Biochemist: The target is a C2 domain-containing protein from Pentapetalae, possibly just one domain of it: MGSKFGQVKVIVVQGRRLVIRDFKSSDPYVILKLGNQTAKTKVINSCLNPVWNEEFHFSISEHAQVLKLQVFDKDHFKADDKMGNAHLSLQPLVASARLRKILGVTAEGTTLRKVIPESDNCLAADSSINWVNGEVVQDVWLRLCDVDSGDIELKIILIDLPSAAPSK

The starting design is a 76-residue minibinder: SYERRRMLIAKLKDVLRKLQAAHARFKREGKPQADIEQIQRAIDAVKNTIENGDYLDDMEWYVDELRKYIAKLKAM

The two are predicted to dock like this:
């Protein structure tokens, strides 16, 4: 069973305080990218605090994987407006799952690792990686860049660890 | 970051030495086989990280967690 790729489930939970350019409600949707993989949420009409709760599956490799996120305001007659962007490194999630497997952490709800906001990441708050229902789960709030406000909540679930590739 | 990597590799080598000592002690004292095998898996993972490297932030986190594990082993 030597698969080189693993799998994650990304849940786009909600957005909060998304940007208003003209003091009217926006029609927001999210695009996720991981490598050459792309996923897109439904549009939520007339809402600055949308709740999507949409699940997407991505293949992951053992090497550095960065989930990219863009928020758009849907326009029916012209190009959609950008409402901000963010990114999330998946390396802490993968590293946590590997160490948990080595050390056999089994208690429900155990926090395996906490990733804190830093100048080089988009975290809006401490992001905990926990053992929940037999899965490694990361709770994430991202602060959108290049905009005055806006946060996106994600939940990331590691489904399958990527297999170690042979050195060289 | 060469100096940070060099420091983290040195810390991992110290962790490896301590894990190997714990492994030997557990075998001498007749500790449960499952515990001995867990220490062996940790040893193998540290050897792989020393040989092949990893992201520096993950290596640092690895050192911190394994030091906690070693302290747990000493109390057993």
């Amino acid at each position: 069973m030597g698969s080189k790729f693993g799998q994650v489930k990304v849940i786009v939970v909600q957005g909060r305080r998304l940007v208003i350019r003209d003091f009217k409600s926006s029609d927001p949707y999210v695009i996720l990218k991981l490598g050459n993989q792309t996923a897109k949420t439904k549009v939520i009409n007339s809402c600055l605090n949308p709740v999507w709760n949409e699940e997407f599956h991505f293949s992951i490799s053992e090497h550095a994987q960065v989930l990219k996120l863009q928020v758009f305001d849907k326009d029916h007659f012209k190009a959609d407006d950008k409402m901000g962007n963010a990114h999330l490194s998946l390396q802490p999630l993968v590293a946590s799952a590997r160490l948990r497997k080595i050390l056999g952490v089994t208690a429900e709800g155990t926090t395996l690792r906490k990733v804190i906001p830093e100048s080089d990441n988009c975290l809006a708050a401490d992001s905990s990686i926990n053992w929940v229902n037999g899965e490694v789960v990361q709770d994430v709030w991202l602060r959108l860049c290049d905009v005055d406000s806006g946060d996106i909540e994600l939940k990331i679930i590691l489904i399958d660890l990527p297999s170690a590739a042979p050195s060289k | 970051s060469y100096e940070r990597r060099r420091m983290l590799i040195a810390k991992l080598k110290d962790v490896l030495r301590k894990l190997q000592a714990a492994h030997a002690r557990f075998k001498r004292e007749g500790k449960p086989q499952a515990d001995i095998e867990q220490i062996q898996r940790a040893i193998d993972a540290v050897k792989n990280t020393i040989e092949n490297g990893d992201y520096l932030d993950d290596m640092e986190w690895y050192v911190d967690e394994l030091r906690k594990y070693i302290a747990k082993l000493k109390a057993m």

Where is the site?

Structural biologist: It spans the target's helical residues Q91, P92, A95, S96, L99, I102 and L103, strand residues L112 and R113, and loop residues A64 and G104. Nothing here is measured; structures and outcomes alike are computed predictions.

Biochemist: Do I36V and W61F, in binder helices 2 and 3, weaken binding?

Structural biologist: The start has no reliable pose, so its contacts are unknown. Predicted binding is far stronger, in fact, and both edits carry forward. F61 lies against target S96, L99, L112 and R113, while V36 makes no lasting contact. Phenylalanine may fit that patch better, but neither edit is isolated.

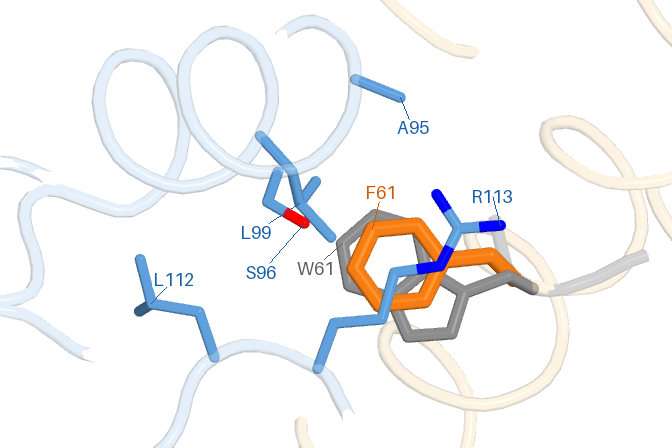
W61F near target S96, L99, L112 and R113, with the old side chain gray, the new orange and target residues blue. Dashes in these pictures mark polar contacts in a single prediction; only those that persist from model to model count as bonds in the text.

Biochemist: Following Y69M, how does the variant compare with the running best?

Structural biologist: Y69, in helix 3, rests on target L103. The variant is predicted to bind far worse, with no dependable pose. Flexible methionine probably cannot replace the ring's broad surface.

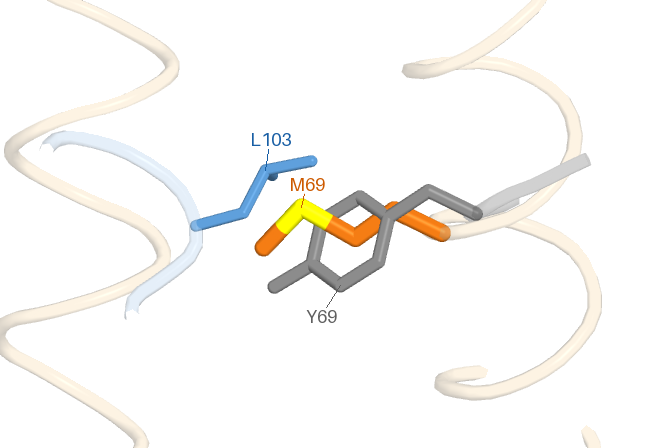
Y69M beside target L103.

Biochemist: How is binding affected by F61W with Y69R?

Structural biologist: F61 covers the patch around target L99, and Y69 covers target L103. Predicted binding falls sharply, and placement becomes uncertain. Tryptophan may be too bulky, or arginine too polar.

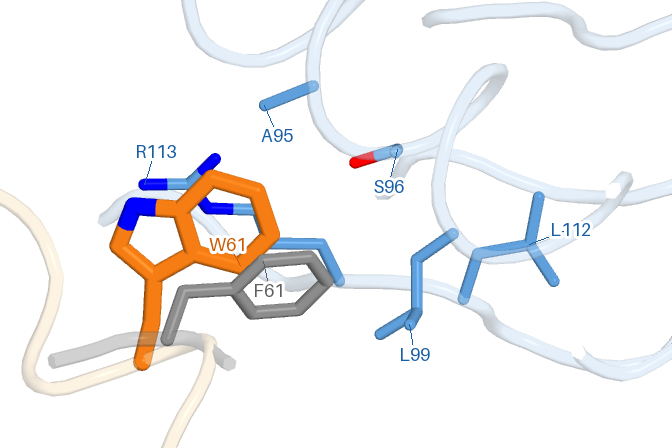
F61W overlaid on the earlier pose, near target L99, L112 and R113.

Biochemist: Is the binder worse after Q38R, in helix 2?

Structural biologist: Q38 touches target L103 and hydrogen-bonds to its backbone. The variant is predicted to bind far better and becomes the running best. Arginine makes the same contacts, and binder Y62 leaves target A95, so the contacts don't explain the gain.

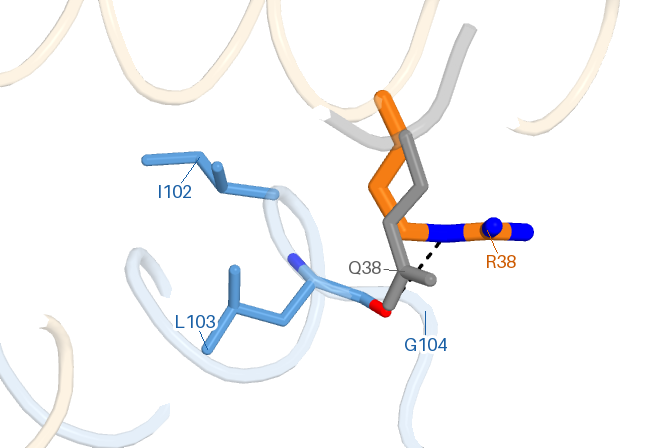
Q38R beside target I102, L103 and G104.

Biochemist: Would R38Q with F61Y make a weaker binder?

Structural biologist: R38 holds target L103, and F61 its usual patch. Yes, far weaker in the prediction. Both positions keep their contacts, Y61 adds a hydrogen bond to the target's L112 backbone, and binder Y62 trades target L99 for A95. Undoing Q38R could explain the loss, leaving tyrosine's own effect unclear.

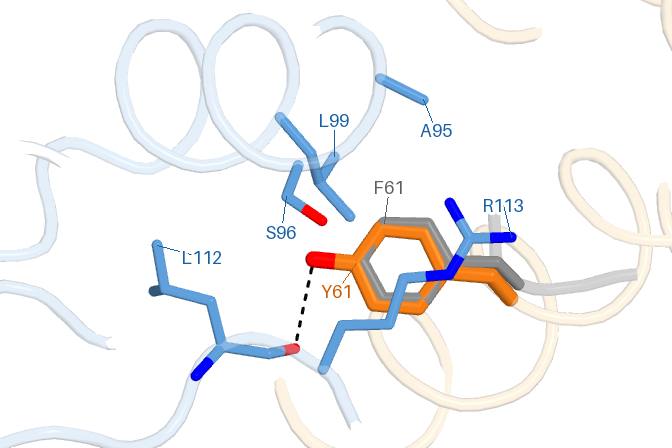
F61Y among target S96, L99, L112 and R113.

Biochemist: How does Y62W, in helix 3, compare with the running best?

Structural biologist: Y62 leans on target L99. Modelled binding is worse, although tryptophan keeps that contact and reaches target I102. The contacts don't account for the loss.

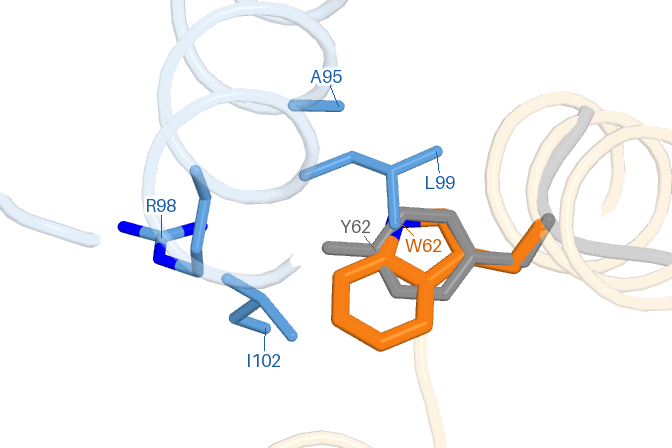
Y62W near target A95, R98, L99 and I102.

Biochemist: What do R38M and F61D do to binding?

Structural biologist: R38 bonds to the target's L103 backbone, and F61 meets target L99 and L112. Predicted binding drops steeply, with no settled pose. Methionine's side chain cannot donate that bond, and aspartate brings charge to leucines; either could be responsible.

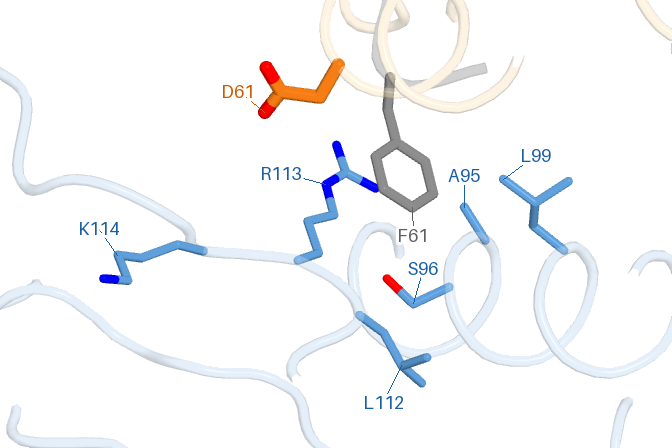
F61D overlaid on the earlier pose, near target L99, L112 and R113.

Biochemist: Is binding worse with D58K and F61Q?

Structural biologist: D58, a turn from F61 and its patch, hydrogen-bonds to target Q91, touches A95 and forms a salt bridge with R113. Yes, it is predicted to be far worse, without a reliable pose. Lysine may repel target R113, though the ring is lost too.

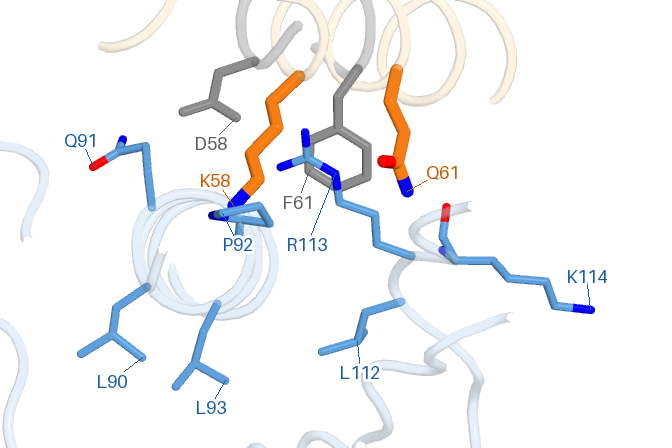
D58K and F61Q overlaid on the earlier pose, near target Q91, L112 and R113.

Biochemist: Do R41H and D57P weaken the binder?

Structural biologist: R41, in helix 2, hydrogen-bonds to the target's I102 backbone; D57, in helix 3, grazes target R113. Yes, predicted binding is far weaker and the pose unresolved. Histidine may fall short, or proline may disturb the start of helix 3.

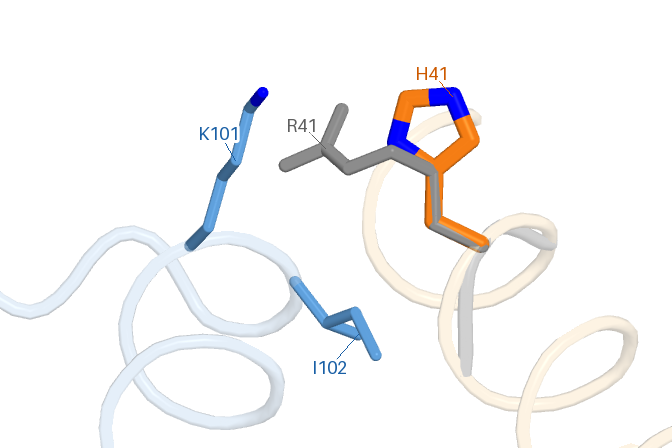
R41H overlaid on the earlier pose, beside target K101 and I102.

Biochemist: Where does A24K stand against the running best?

Structural biologist: A24, in helix 1, has no consistent target contact. Expected binding is comparable, and the edit isn't kept. Lysine also finds no steady partner, probably explaining the tolerance, though binder Y55 loses its backbone bond to target A64 and binder Y62 swaps target L99 for A95.

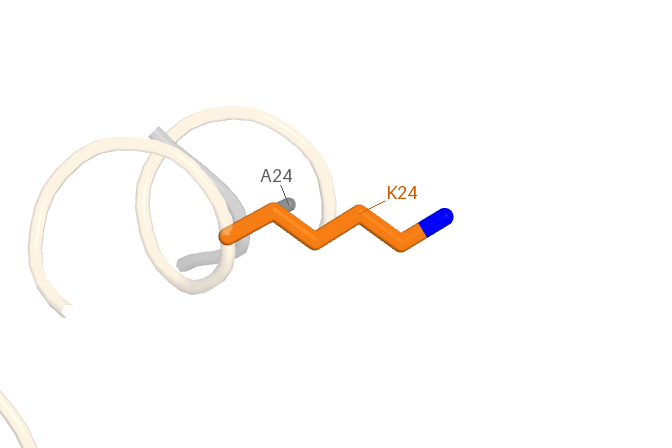
A24K, with no target residue close enough to draw.

Biochemist: How is binding affected by R38I with F61E?

Structural biologist: R38 engages target L103, and F61 the patch around target L99. The predicted effect is strongly negative, with no clear pose. Isoleucine lacks a side-chain hydrogen-bond donor, and glutamate probably suits leucines poorly; their shares can't be separated.

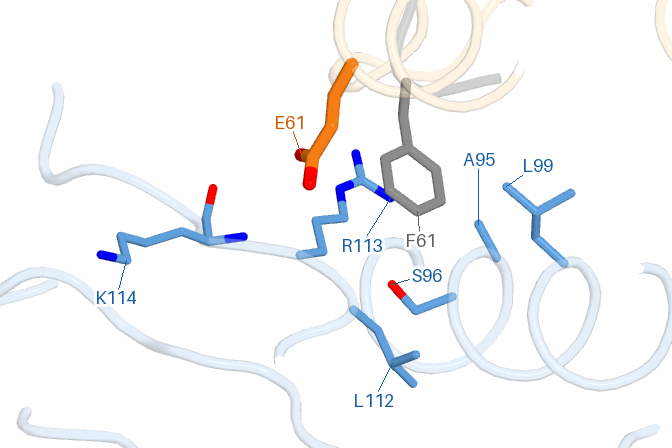
F61E overlaid on the earlier pose, near target L99, L112 and R113.

Biochemist: Is the binder worse after F61L alone?

Structural biologist: F61 spans target S96, L99, L112 and R113. Yes, modelled binding is far worse, and no trustworthy pose emerges. Hydrophobicity alone seems insufficient; the flat ring probably matters.

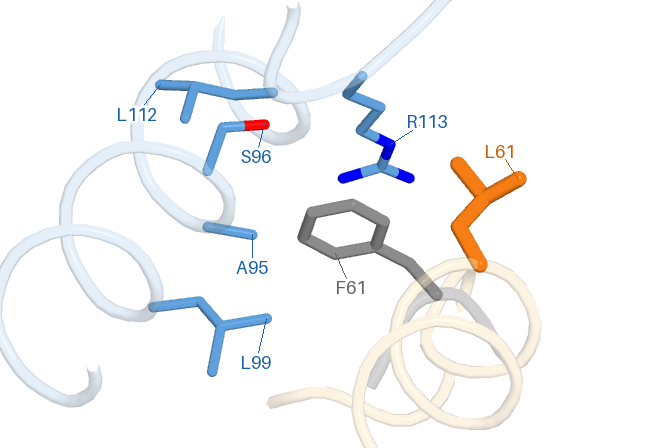
F61L overlaid on the earlier pose, near target S96, L99 and L112.

Biochemist: Might D57Y with F61E weaken binding?

Structural biologist: D57 brushes target R113, at the edge of F61's patch. Yes, predicted binding is far weaker, with placement uncertain. Replacing the ring with a charge is a plausible cause, but tyrosine may contribute.

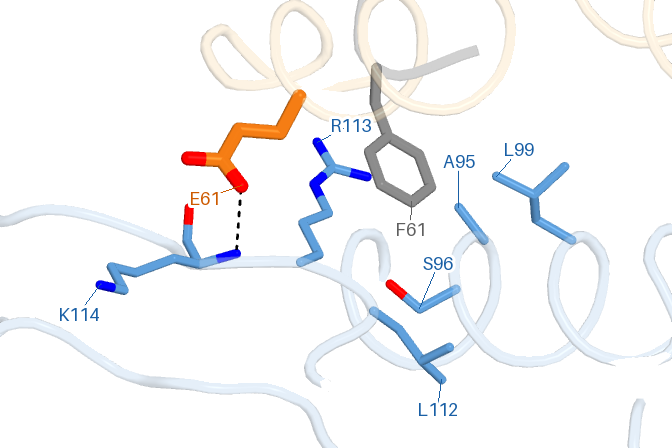
F61E near target S96, L99, L112 and R113.

Biochemist: Following R38H, how does the variant compare?

Structural biologist: R38 lies along target L103 and bonds to its backbone. Computed binding is far worse, with no firm pose. Arginine and glutamine both reach that backbone; stiffer histidine perhaps cannot.

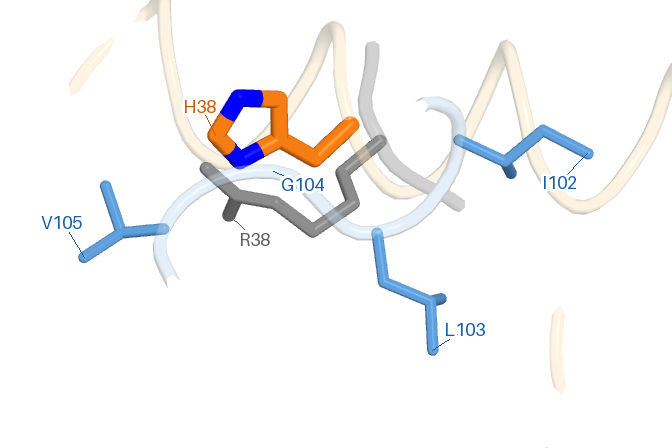
R38H beside target I102, L103, G104 and V105.

Biochemist: What does D57Y do by itself?

Structural biologist: D57 only skims target R113. Predicted binding suffers greatly. The binder adopts a different pose, with Y57 against target V115 and I116. Aspartate may stabilize the start of helix 3, or tyrosine may encourage a competing arrangement.

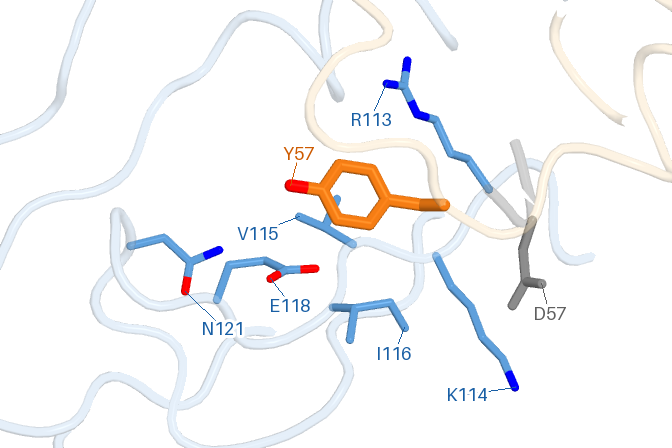
D57Y near target V115 and I116, with the old binder overlaid on the new pose.

Biochemist: Is binding worse after L66S, in helix 3?

Structural biologist: L66 sits against target L103. Yes, it is predicted to be far worse. The binder docks differently, with S66 just grazing target F23. Small, polar serine probably breaks up the hydrophobic cover over target L103.

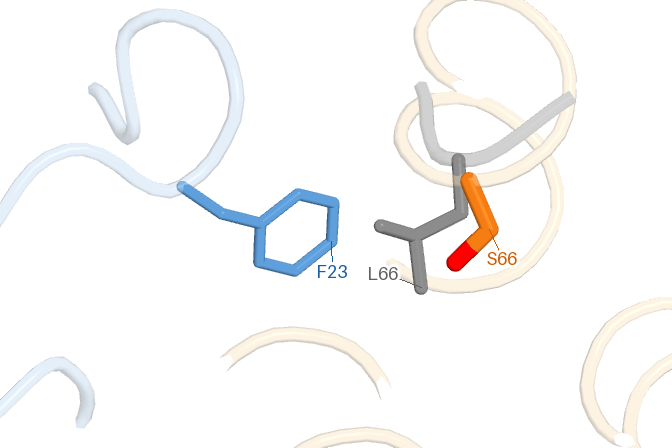
L66S near target F23, with the old binder overlaid on the new pose.

Biochemist: Does A45F, in helix 2, make a weaker binder?

Structural biologist: A45 scarcely reaches target I102. Predicted binding is stronger, and this becomes the running best. F45 presses against target L99 and I102, probably filling space alanine leaves open. Meanwhile, binder R41 and Y55 lose their bonds to the target backbone, and binder Y62 moves from target L99 to A95.

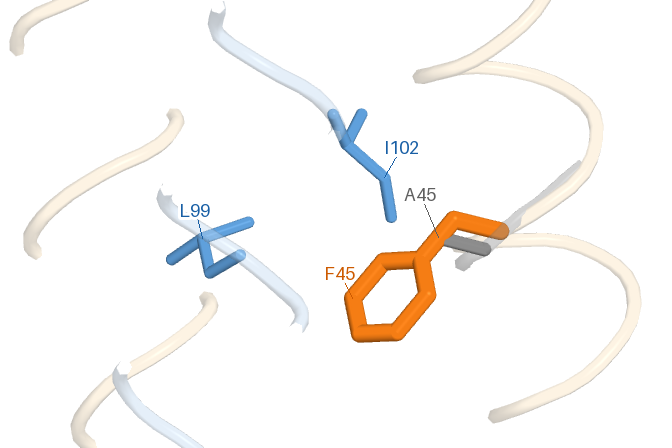
A45F beside target L99 and I102.

Biochemist: How does F61Q compare with that running best?

Structural biologist: F61 still covers target S96, L99, L112 and R113. Predicted binding is far worse. The pose shifts, and Q61 only brushes target L112, R113 and K114. Binder R38 loses its packing against target L103, and binder D58 leaves target Q91 and A95. New contacts, from binder D44 to target S167 and binder Y62 to target S96 and L99, apparently cannot replace the ring as an anchor.

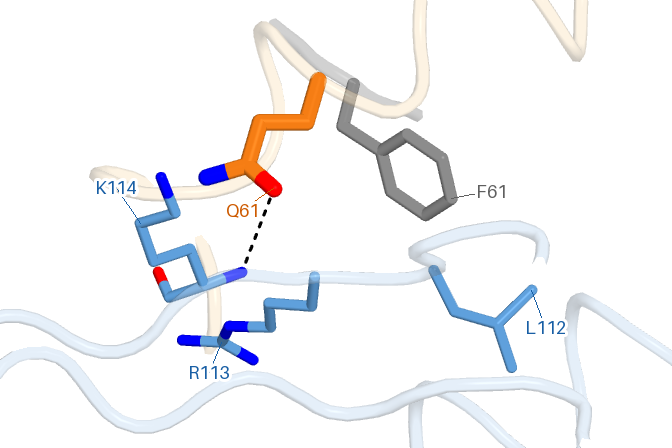
F61Q near target L112, R113 and K114, with the old binder overlaid on the new pose.

Biochemist: Which design is best overall?

Structural biologist: The one carrying I36V, Q38R, A45F and W61F, which has a confidently modelled interface and is predicted to bind far better than the start: SYERRRMLIAKLKDVLRKLQAAHARFKREGKPQADVERIQRAIDFVKNTIENGDYLDDMEFYVDELRKYIAKLKAM

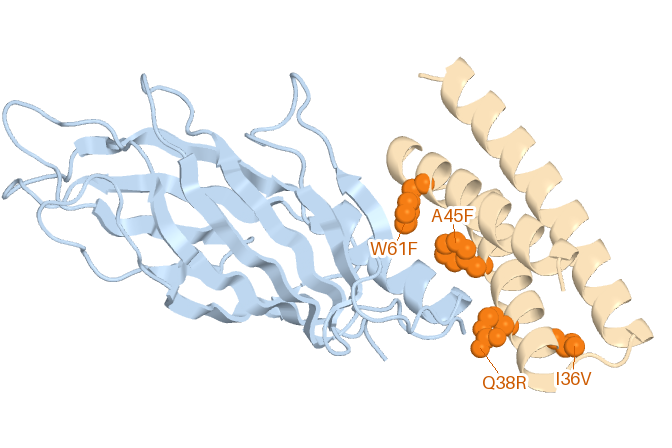
The final complex, with the target pale blue, the binder pale orange and side chains that differ from the start as orange spheres.

Biochemist: So what does this target want from a binder?

Structural biologist: The predictions favor hydrophobic cover over target L99, I102, L103 and L112, supplied by binder helices 2 and 3. That means phenylalanine at binder positions 61 and 45, leucine at 66 and tyrosine at 69. Around them, they favor arginine at 38 to reach the target's L103 backbone, and probably aspartate at 58 for target Q91 and R113, though no variant isolates it. Binder Y55, Y62 and E65 complete the interface.

They disfavor leucine, glutamine and probably acidic residues at 61, along with histidine at 38, tryptophan at 62, serine at 66 and methionine at 69. Even lightly engaged D57 is better kept than changed to tyrosine.